# Reading substitutions in a minibinder against MurF

The starting design is a 91-residue minibinder modelled against MurF (UDP-N-acetylmuramoylalanyl-D-glutamyl-2,6-diaminopimelate-D-alanyl-D-alanyl ligase) from Actinomycetes, an enzyme of cell wall synthesis.

Target sequence: MTVIDDAYNANPDSMRAGLQALAWIAHQPEATRRSWAVLGEMAELGEDAIAEHDRIGRLAVRLDVSRLVVVGTGRSISAMHHGAVLEGAWGSGEATADHGADRTAVNVADGDAALALLRAELRPGDVVLVKASNAAGLGAVADALVADDTCGSVRP

Starting design: GPIRITPNFPIESFKKFLKKYVPEKTAKVFEELMEELRKKAKEKNGVVEISREEFIEKLRKIFKKRGIKPSRSDLEMGMYIYVMLVLLQNQ

Co-folded model of the target and the binder:
Amino acid sequence: MTVIDDAYNANPDSMRAGLQALAWIAHQPEATRRSWAVLGEMAELGEDAIAEHDRIGRLAVRLDVSRLVVVGTGRSISAMHHGAVLEGAWGSGEATADHGADRTAVNVADGDAALALLRAELRPGDVVLVKASNAAGLGAVADALVADDTCGSVRP
Amino acid sequence: GPIRITPNFPIESFKKFLKKYVPEKTAKVFEELMEELRKKAKEKNGVVEISREEFIEKLRKIFKKRGIKPSRSDLEMGMYIYVMLVLLQNQ
Repeated sequence: MTVIDDAYNANPDSMRAGLQALAWIAHQPEATRRSWAVLGEMAELGEDAIAEHDRIGRLAVRLDVSRLVVVGTGRSISAMHHGAVLEGAWGSGEATADHGADRTAVNVADGDAALALLRAELRPGDVVLVKASNAAGLGAVADALVADDTCGSVRP
Repeated sequence: GPIRITPNFPIESFKKFLKKYVPEKTAKVFEELMEELRKKAKEKNGVVEISREEFIEKLRKIFKKRGIKPSRSDLEMGMYIYVMLVLLQNQ
């Protein structure tokens, strides 16, 4: 798997750039891979916070990101998750129903819950973007994923 | 570590990405950098290796040469373009 660790700075422009890069990298016509966006709260948006988080959730779906994991609690995080569901992602993480698109959006309470989900569901070849403001504390998720990939590579 | 730019870099796909998501003036800066690196690779009959720091430095020089003060958004996209290049070489 490939991890793009940007868990220390997030604003609407950088979120869009990151998601666009993720989609381009993962969705090459010759070698399509699953794309994961593990996103936390953006900081310092003031009154625009709800709308901007909603827009990011919807963008992930429009870019055909395979798995959106929205990390945290509060109205901004709920808006991101709900925006993705309204745009067409499956909101429960239940992918057993075949709707023709394997796009899911789930909300988990914190980085530990996110890491547990990722360890259970990541596959070789998956591309993972981890992105949030530094205050969201997702650096540990990215670090753990990188360490897991290294340990997995050296096992006989 | 450093990325390796070859003459077969998928420049047309990259230009389509830039055209879709990046303002034209900024897109021209990124295109110029990639064309410069491709040209150097052709001249050396191989590859050009470039570190993250060298990539950002060259990018800033092209912005300055064109009289463009890069926005925060321009710099964020530049950092993600470097990530895209690193990941392409590992495919």

All structures here are computed, and each outcome reflects a predicted interface rather than a measured affinity.

The binder's helix 4 lies along the target helix that runs through D13, A17, A21 and I25, and reaches strand residues T2, I4, D6 and L129. The binder's helix 1 meets the target around Q20, W24 and L63. Each variant is made from, and compared with, the best design so far.

## R72F, Y80A and L88F

What follows when helix 4 receives R72F, Y80A and L88F together?

Prediction: The variant scores far below the start and is dropped. Originally, R72 grazes target N11, L88 touches target W24, and Y80 hydrogen-bonds to target D6 while lying against A17, G18, A21 and L129. The variant cannot be placed reliably, and the three effects cannot be separated.

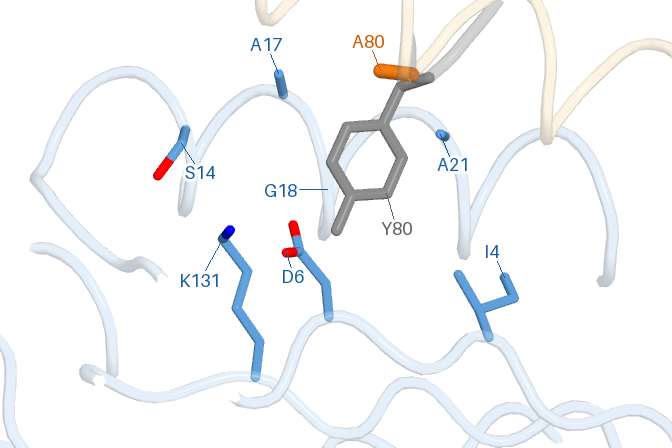
Y80A, overlaid on the earlier pose near target D6, A17 and A21, with the old side chain gray, the new one orange and target residues blue. These views use one predicted model apiece and draw its polar contacts as dashes; a bond that most other predictions lack is treated as absent in the text.

## M77Q

How does M77Q, in helix 4, compare?

Prediction: It is expected to hurt, so M77 stays. Methionine rests against the methyl group of target A17, while the glutamine variant has no dependable pose. A polar amide probably suits that nonpolar spot less well.

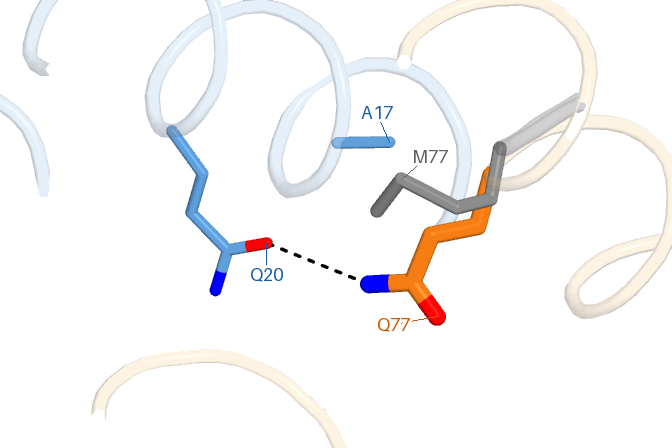
M77Q beside target A17 and Q20.

## S73D

What does S73D do, one turn earlier in helix 4?

Prediction: This variant ranks worse and is set aside. Serine sits against target D13, so aspartate would bring like charges together. Repulsion is a plausible cause, though the new pose is too uncertain to confirm it.

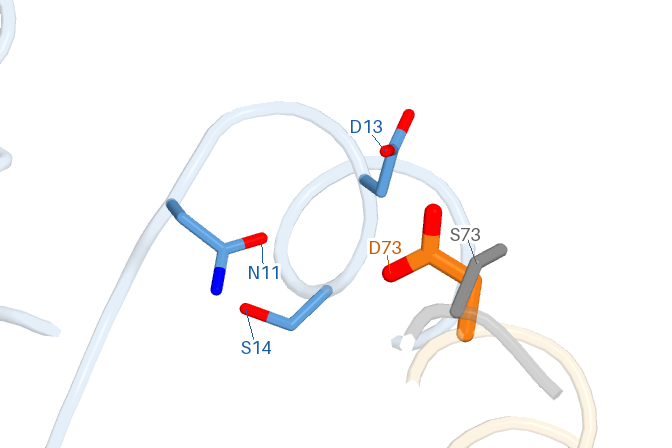
S73D near target N11, D13 and S14.

## L87M

What comes of L87M, late in helix 4?

Prediction: The substitution is predicted to be deleterious, and leucine remains. Methionine keeps leucine's contacts with target T2, I4 and I25 and also reaches V154. The contacts do not explain the decline.

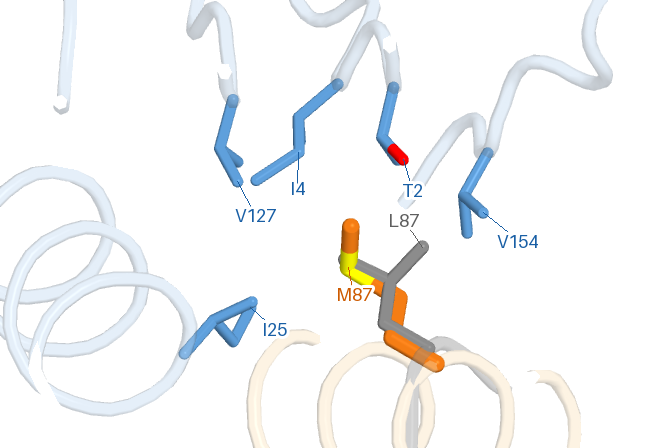
L87M among target T2, I4, I25 and V154.

## S73A

How does the design respond to S73A?

Prediction: It ranks far better, and this variant becomes the best design so far. Alanine still touches target D13, and the binder's neighboring R72 now forms a salt bridge with that aspartate. Alanine favors helices and lacks serine's hydroxyl, so it may steady this turn and let the charges pair.

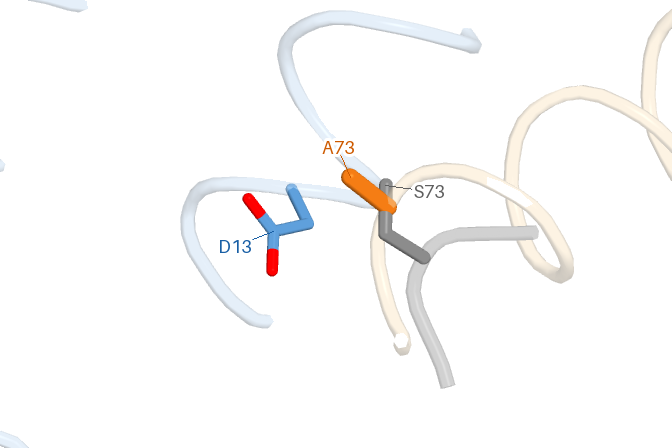
S73A beside target D13.

## F14L, Y21F and N90Q

What is the joint effect of F14L and Y21F in helix 1 and N90Q in helix 4?

Prediction: Together they are expected to help, and all three are carried forward. L14 only brushes target W24, which F14 lay against. F21 keeps tyrosine's contacts with target Q20 and L63, and neither residue at position 90 touches the target consistently. No single substitution can be credited.

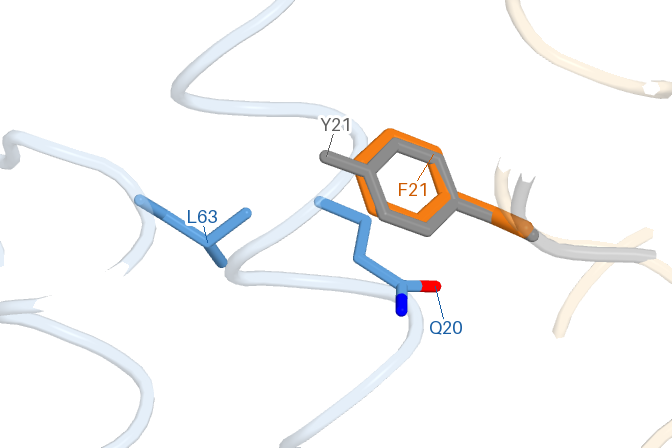
Y21F beside target Q20 and L63.

## P7A, K20R and Y80A

How do P7A in a loop, K20R in helix 1 and Y80A combine?

Prediction: The combination ranks far worse and is discarded. Binder P7 and K20 have no lasting target contact, whereas Y80 has its earlier partners and now target P156 too. The variant's placement is unreliable. Losing the tyrosine is the natural suspect, but this variant does not isolate it.

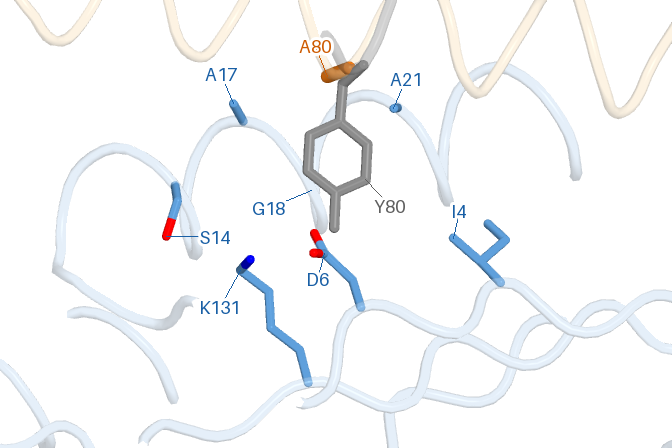
Y80A near target D6, A17, G18 and A21.

## Y80L

What happens with Y80L alone?

Prediction: It scores far below the best design so far, so tyrosine stays. No trustworthy pose emerges. Leucine is hydrophobic, but it has neither a hydroxyl for target D6 nor a flat ring to cover A17, G18 and A21. The site probably rewards one or both features.

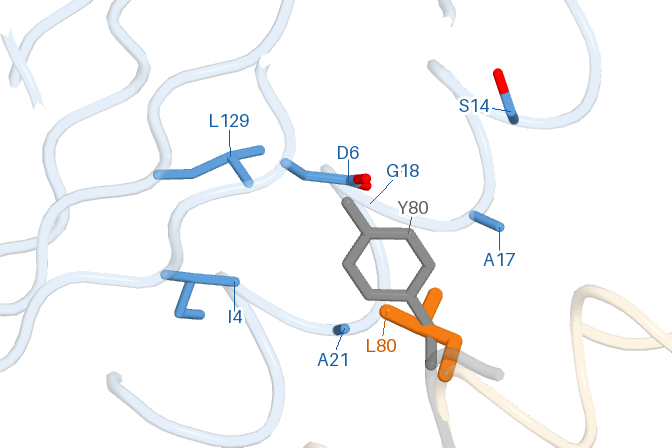
Y80L near target D6, G18, A21 and L129.

## K61E

Does the charge reversal K61E, in helix 3, matter?

Prediction: It is predicted to be neutral and is not adopted. Neither side chain makes steady contact with the target, which likely explains the tolerance. Binder S13 settles against target W24 without appreciably changing the outcome.

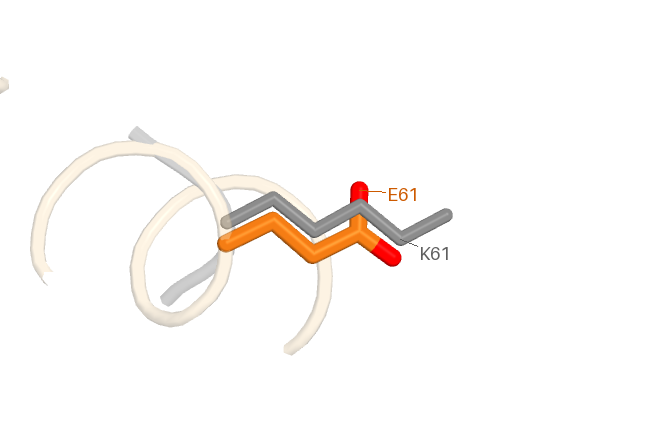
K61E, with no target residue close enough to be drawn.

## F17H

What does exchanging rings through F17H do in helix 1?

Prediction: The variant ranks far worse, and F17 is retained. Histidine keeps phenylalanine's contacts with target Q20 and W24 and adds a hydrogen bond to the Q20 backbone. Binder L14 and M77 gain contact with W24 and Q20, respectively. However, binder M79 loses target P156, Y80 loses L129 and V83 loses I4. The smaller, more polar ring may shift the binder in a way that loosens helix 4.

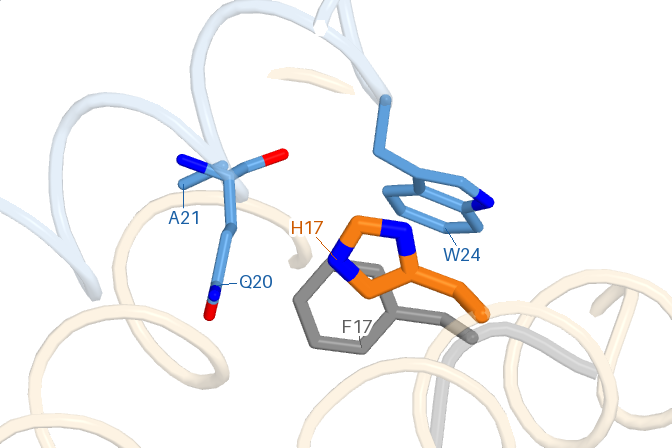
F17H beside target Q20, A21 and W24.

## F17Q, F21Y and M84Y

What results from F17Q and F21Y in helix 1 with M84Y in helix 4?

Prediction: The set is predicted to be strongly deleterious and is left behind. Q17 hydrogen-bonds to target W24 and Q28 but leaves Q20. Y21 moves from target Q20 and L63 to A23 and W24, and Y84 trades target A21 for Q28.

Binder L14, L18 and I81 gather against W24, while the S13 hydrogen bond to W24 and the R72 contacts with N11 and D13 disappear. The binder appears to slide along the target, though no one substitution can be blamed.

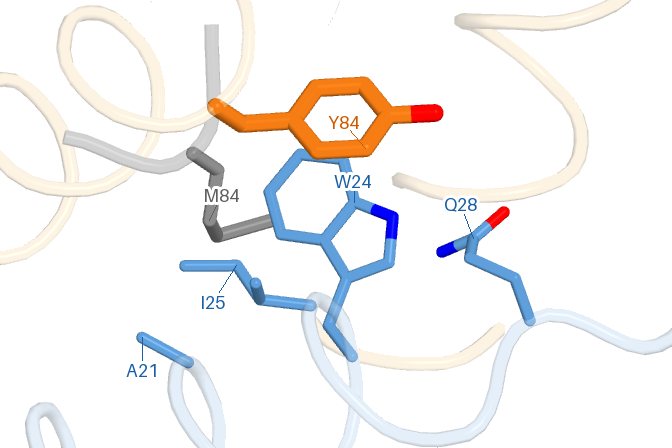
M84Y among target A21, W24, I25 and Q28.

## L87V

How does shortening a side chain with L87V fare?

Prediction: It scores about level, and L87 stays. Leucine now touches target T2, I4, I25 and V154, and valine keeps all but I4. This patch seems to tolerate a smaller branched hydrophobic residue.

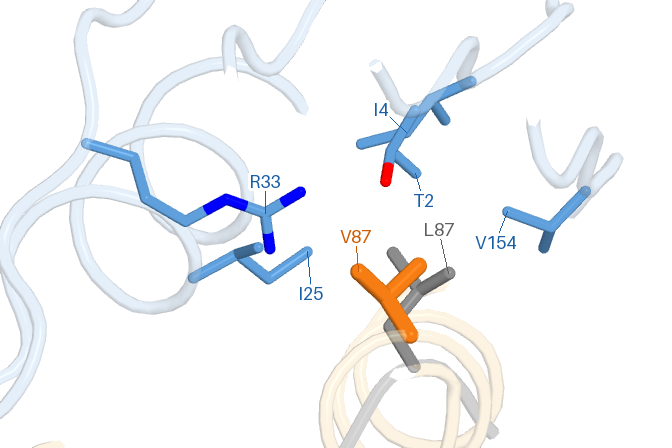
L87V among target T2, I4, I25 and V154.

## Y80A

What does Y80A do by itself?

Prediction: The variant ranks far worse and is not kept. Alanine can neither reach target D6 nor cover the surface under the ring, and the binder has no reliable placement. This substitution alone could account for the earlier declines that included it, although their other substitutions may also have contributed.

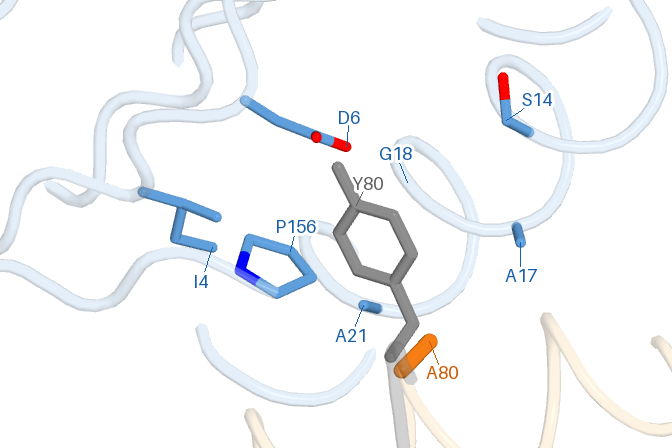
Y80A near target D6, A17, A21 and P156.

## M79K

What is the effect of M79K, in helix 4?

Prediction: It is predicted to be beneficial and joins the best design so far. Like methionine, lysine lies against target P156, and binder S13 gains close contact with target W24. Lysine may suit this edge by pairing a nonpolar stem with a water-friendly tip. The contacts leave the cause uncertain, since K61E brought the same S13 contact without benefit.

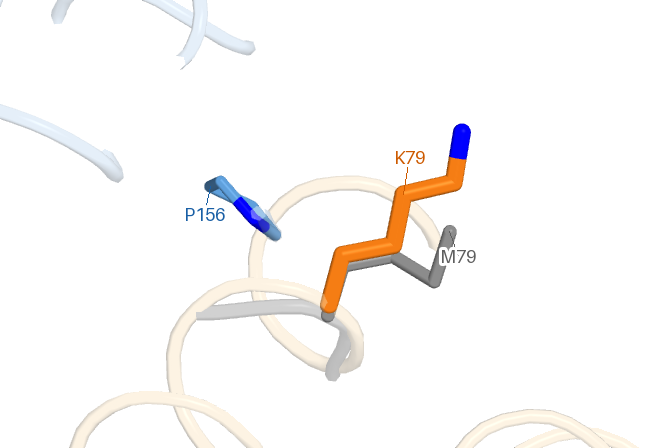
M79K beside target P156.

## Y80A with K79 present

How does Y80A fare once the design carries K79?

Prediction: It is expected to hurt, so Y80 remains. This time a pose is available: A80 touches only target A17, giving up the D6 hydrogen bond and the contacts with G18, A21, L129 and P156. Binder K79 also loses P156, suggesting that the ring helps seat its neighbor.

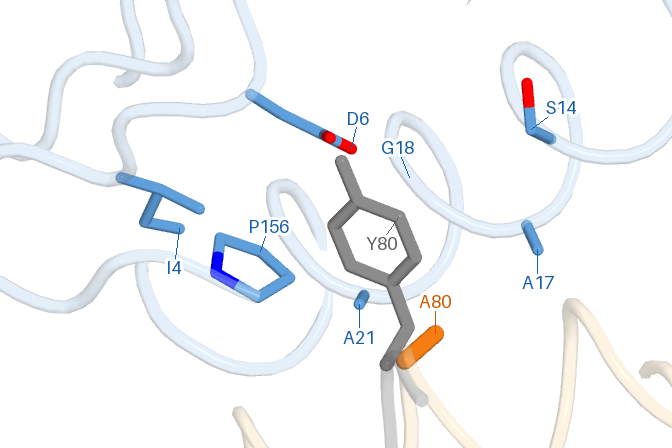
Y80A near target D6, A17, G18 and P156.

## R52M, M77L and M84V

What follows from R52M in helix 3 with M77L and M84V in helix 4?

Prediction: The variant ranks about the same, and none of the three is adopted. M52 gives up arginine's contact and backbone hydrogen bond with target P156. L77 keeps target A17, while V84 keeps A21 and W24 but loses I25.

Elsewhere, binder L14 and I81 gain target W24 and L88 gains I25, as S13 loses some W24 contact and K79 loses P156. Gains and losses may cancel.

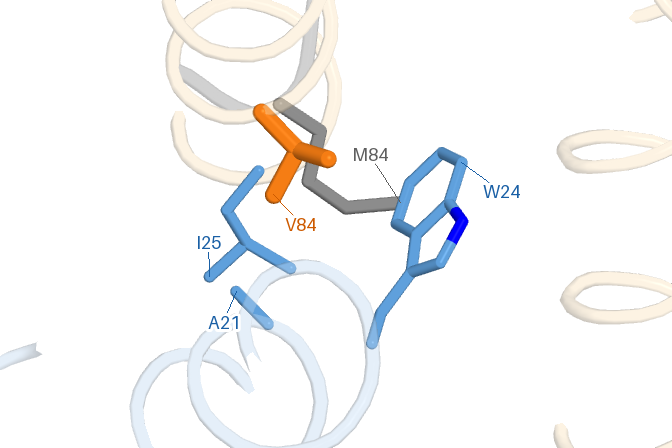
M84V beside target A21, W24 and I25.

## I3M

What does I3M change, in the binder's first strand?

Prediction: It is expected to make little difference, and I3 stays. Neither isoleucine nor methionine engages the target consistently, so the exchange probably leaves the interface undisturbed.

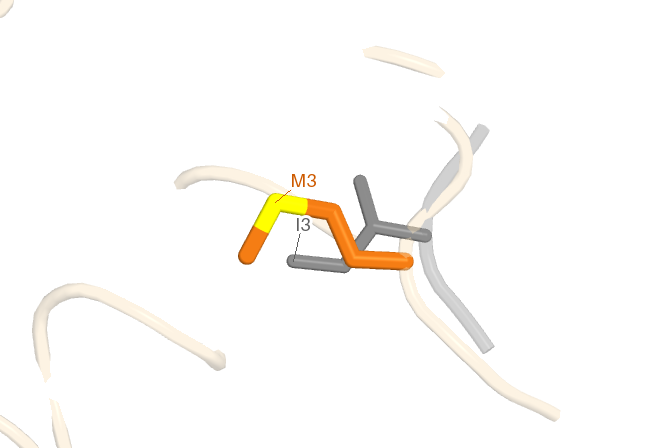
I3M, with no target residue near enough to be drawn.

## What the predictions favor

The best design overall carries F14L, Y21F, S73A, M79K and N90Q. It ranks far better than the start, with a confidently predicted interface.

Final design: GPIRITPNFPIESLKKFLKKFVPEKTAKVFEELMEELRKKAKEKNGVVEISREEFIEKLRKIFKKRGIKPSRADLEMGKYIYVMLVLLQQQ

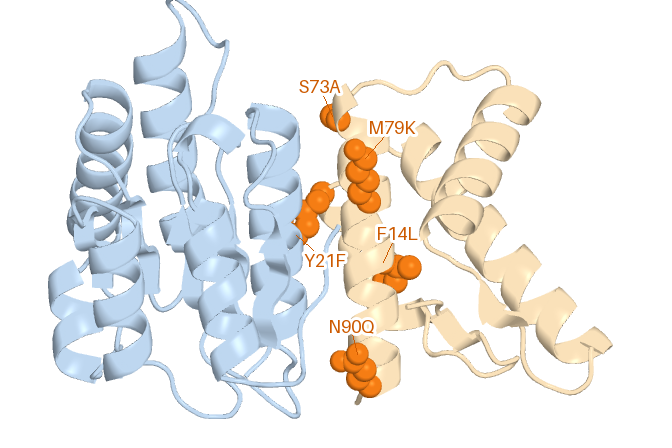
The final complex, with the target pale blue, the binder pale orange and side chains that differ from the start as orange spheres.

The predictions favor tyrosine at binder position 80, covering target A17, G18 and A21 and hydrogen-bonding to D6. They also favor phenylalanine at 17, against target Q20 and W24. Near target D13, they prefer alanine at 73, beside an R72 that supplies the salt bridge.

Nonpolar side chains at binder positions 21, 77, 83, 84, 87 and 88 complete the modelled interface, with leucine or valine preferred to methionine at 87. At the edges, binder S13 hydrogen-bonds to target W24, and R52 and K79 meet target P156, with lysine preferred to methionine at 79.

The predictions argue against alanine or leucine at 80, histidine at 17, aspartate at 73 and glutamine at 77. They also caution against valuing an added contact or hydrogen bond without checking what the rest of the interface gives up.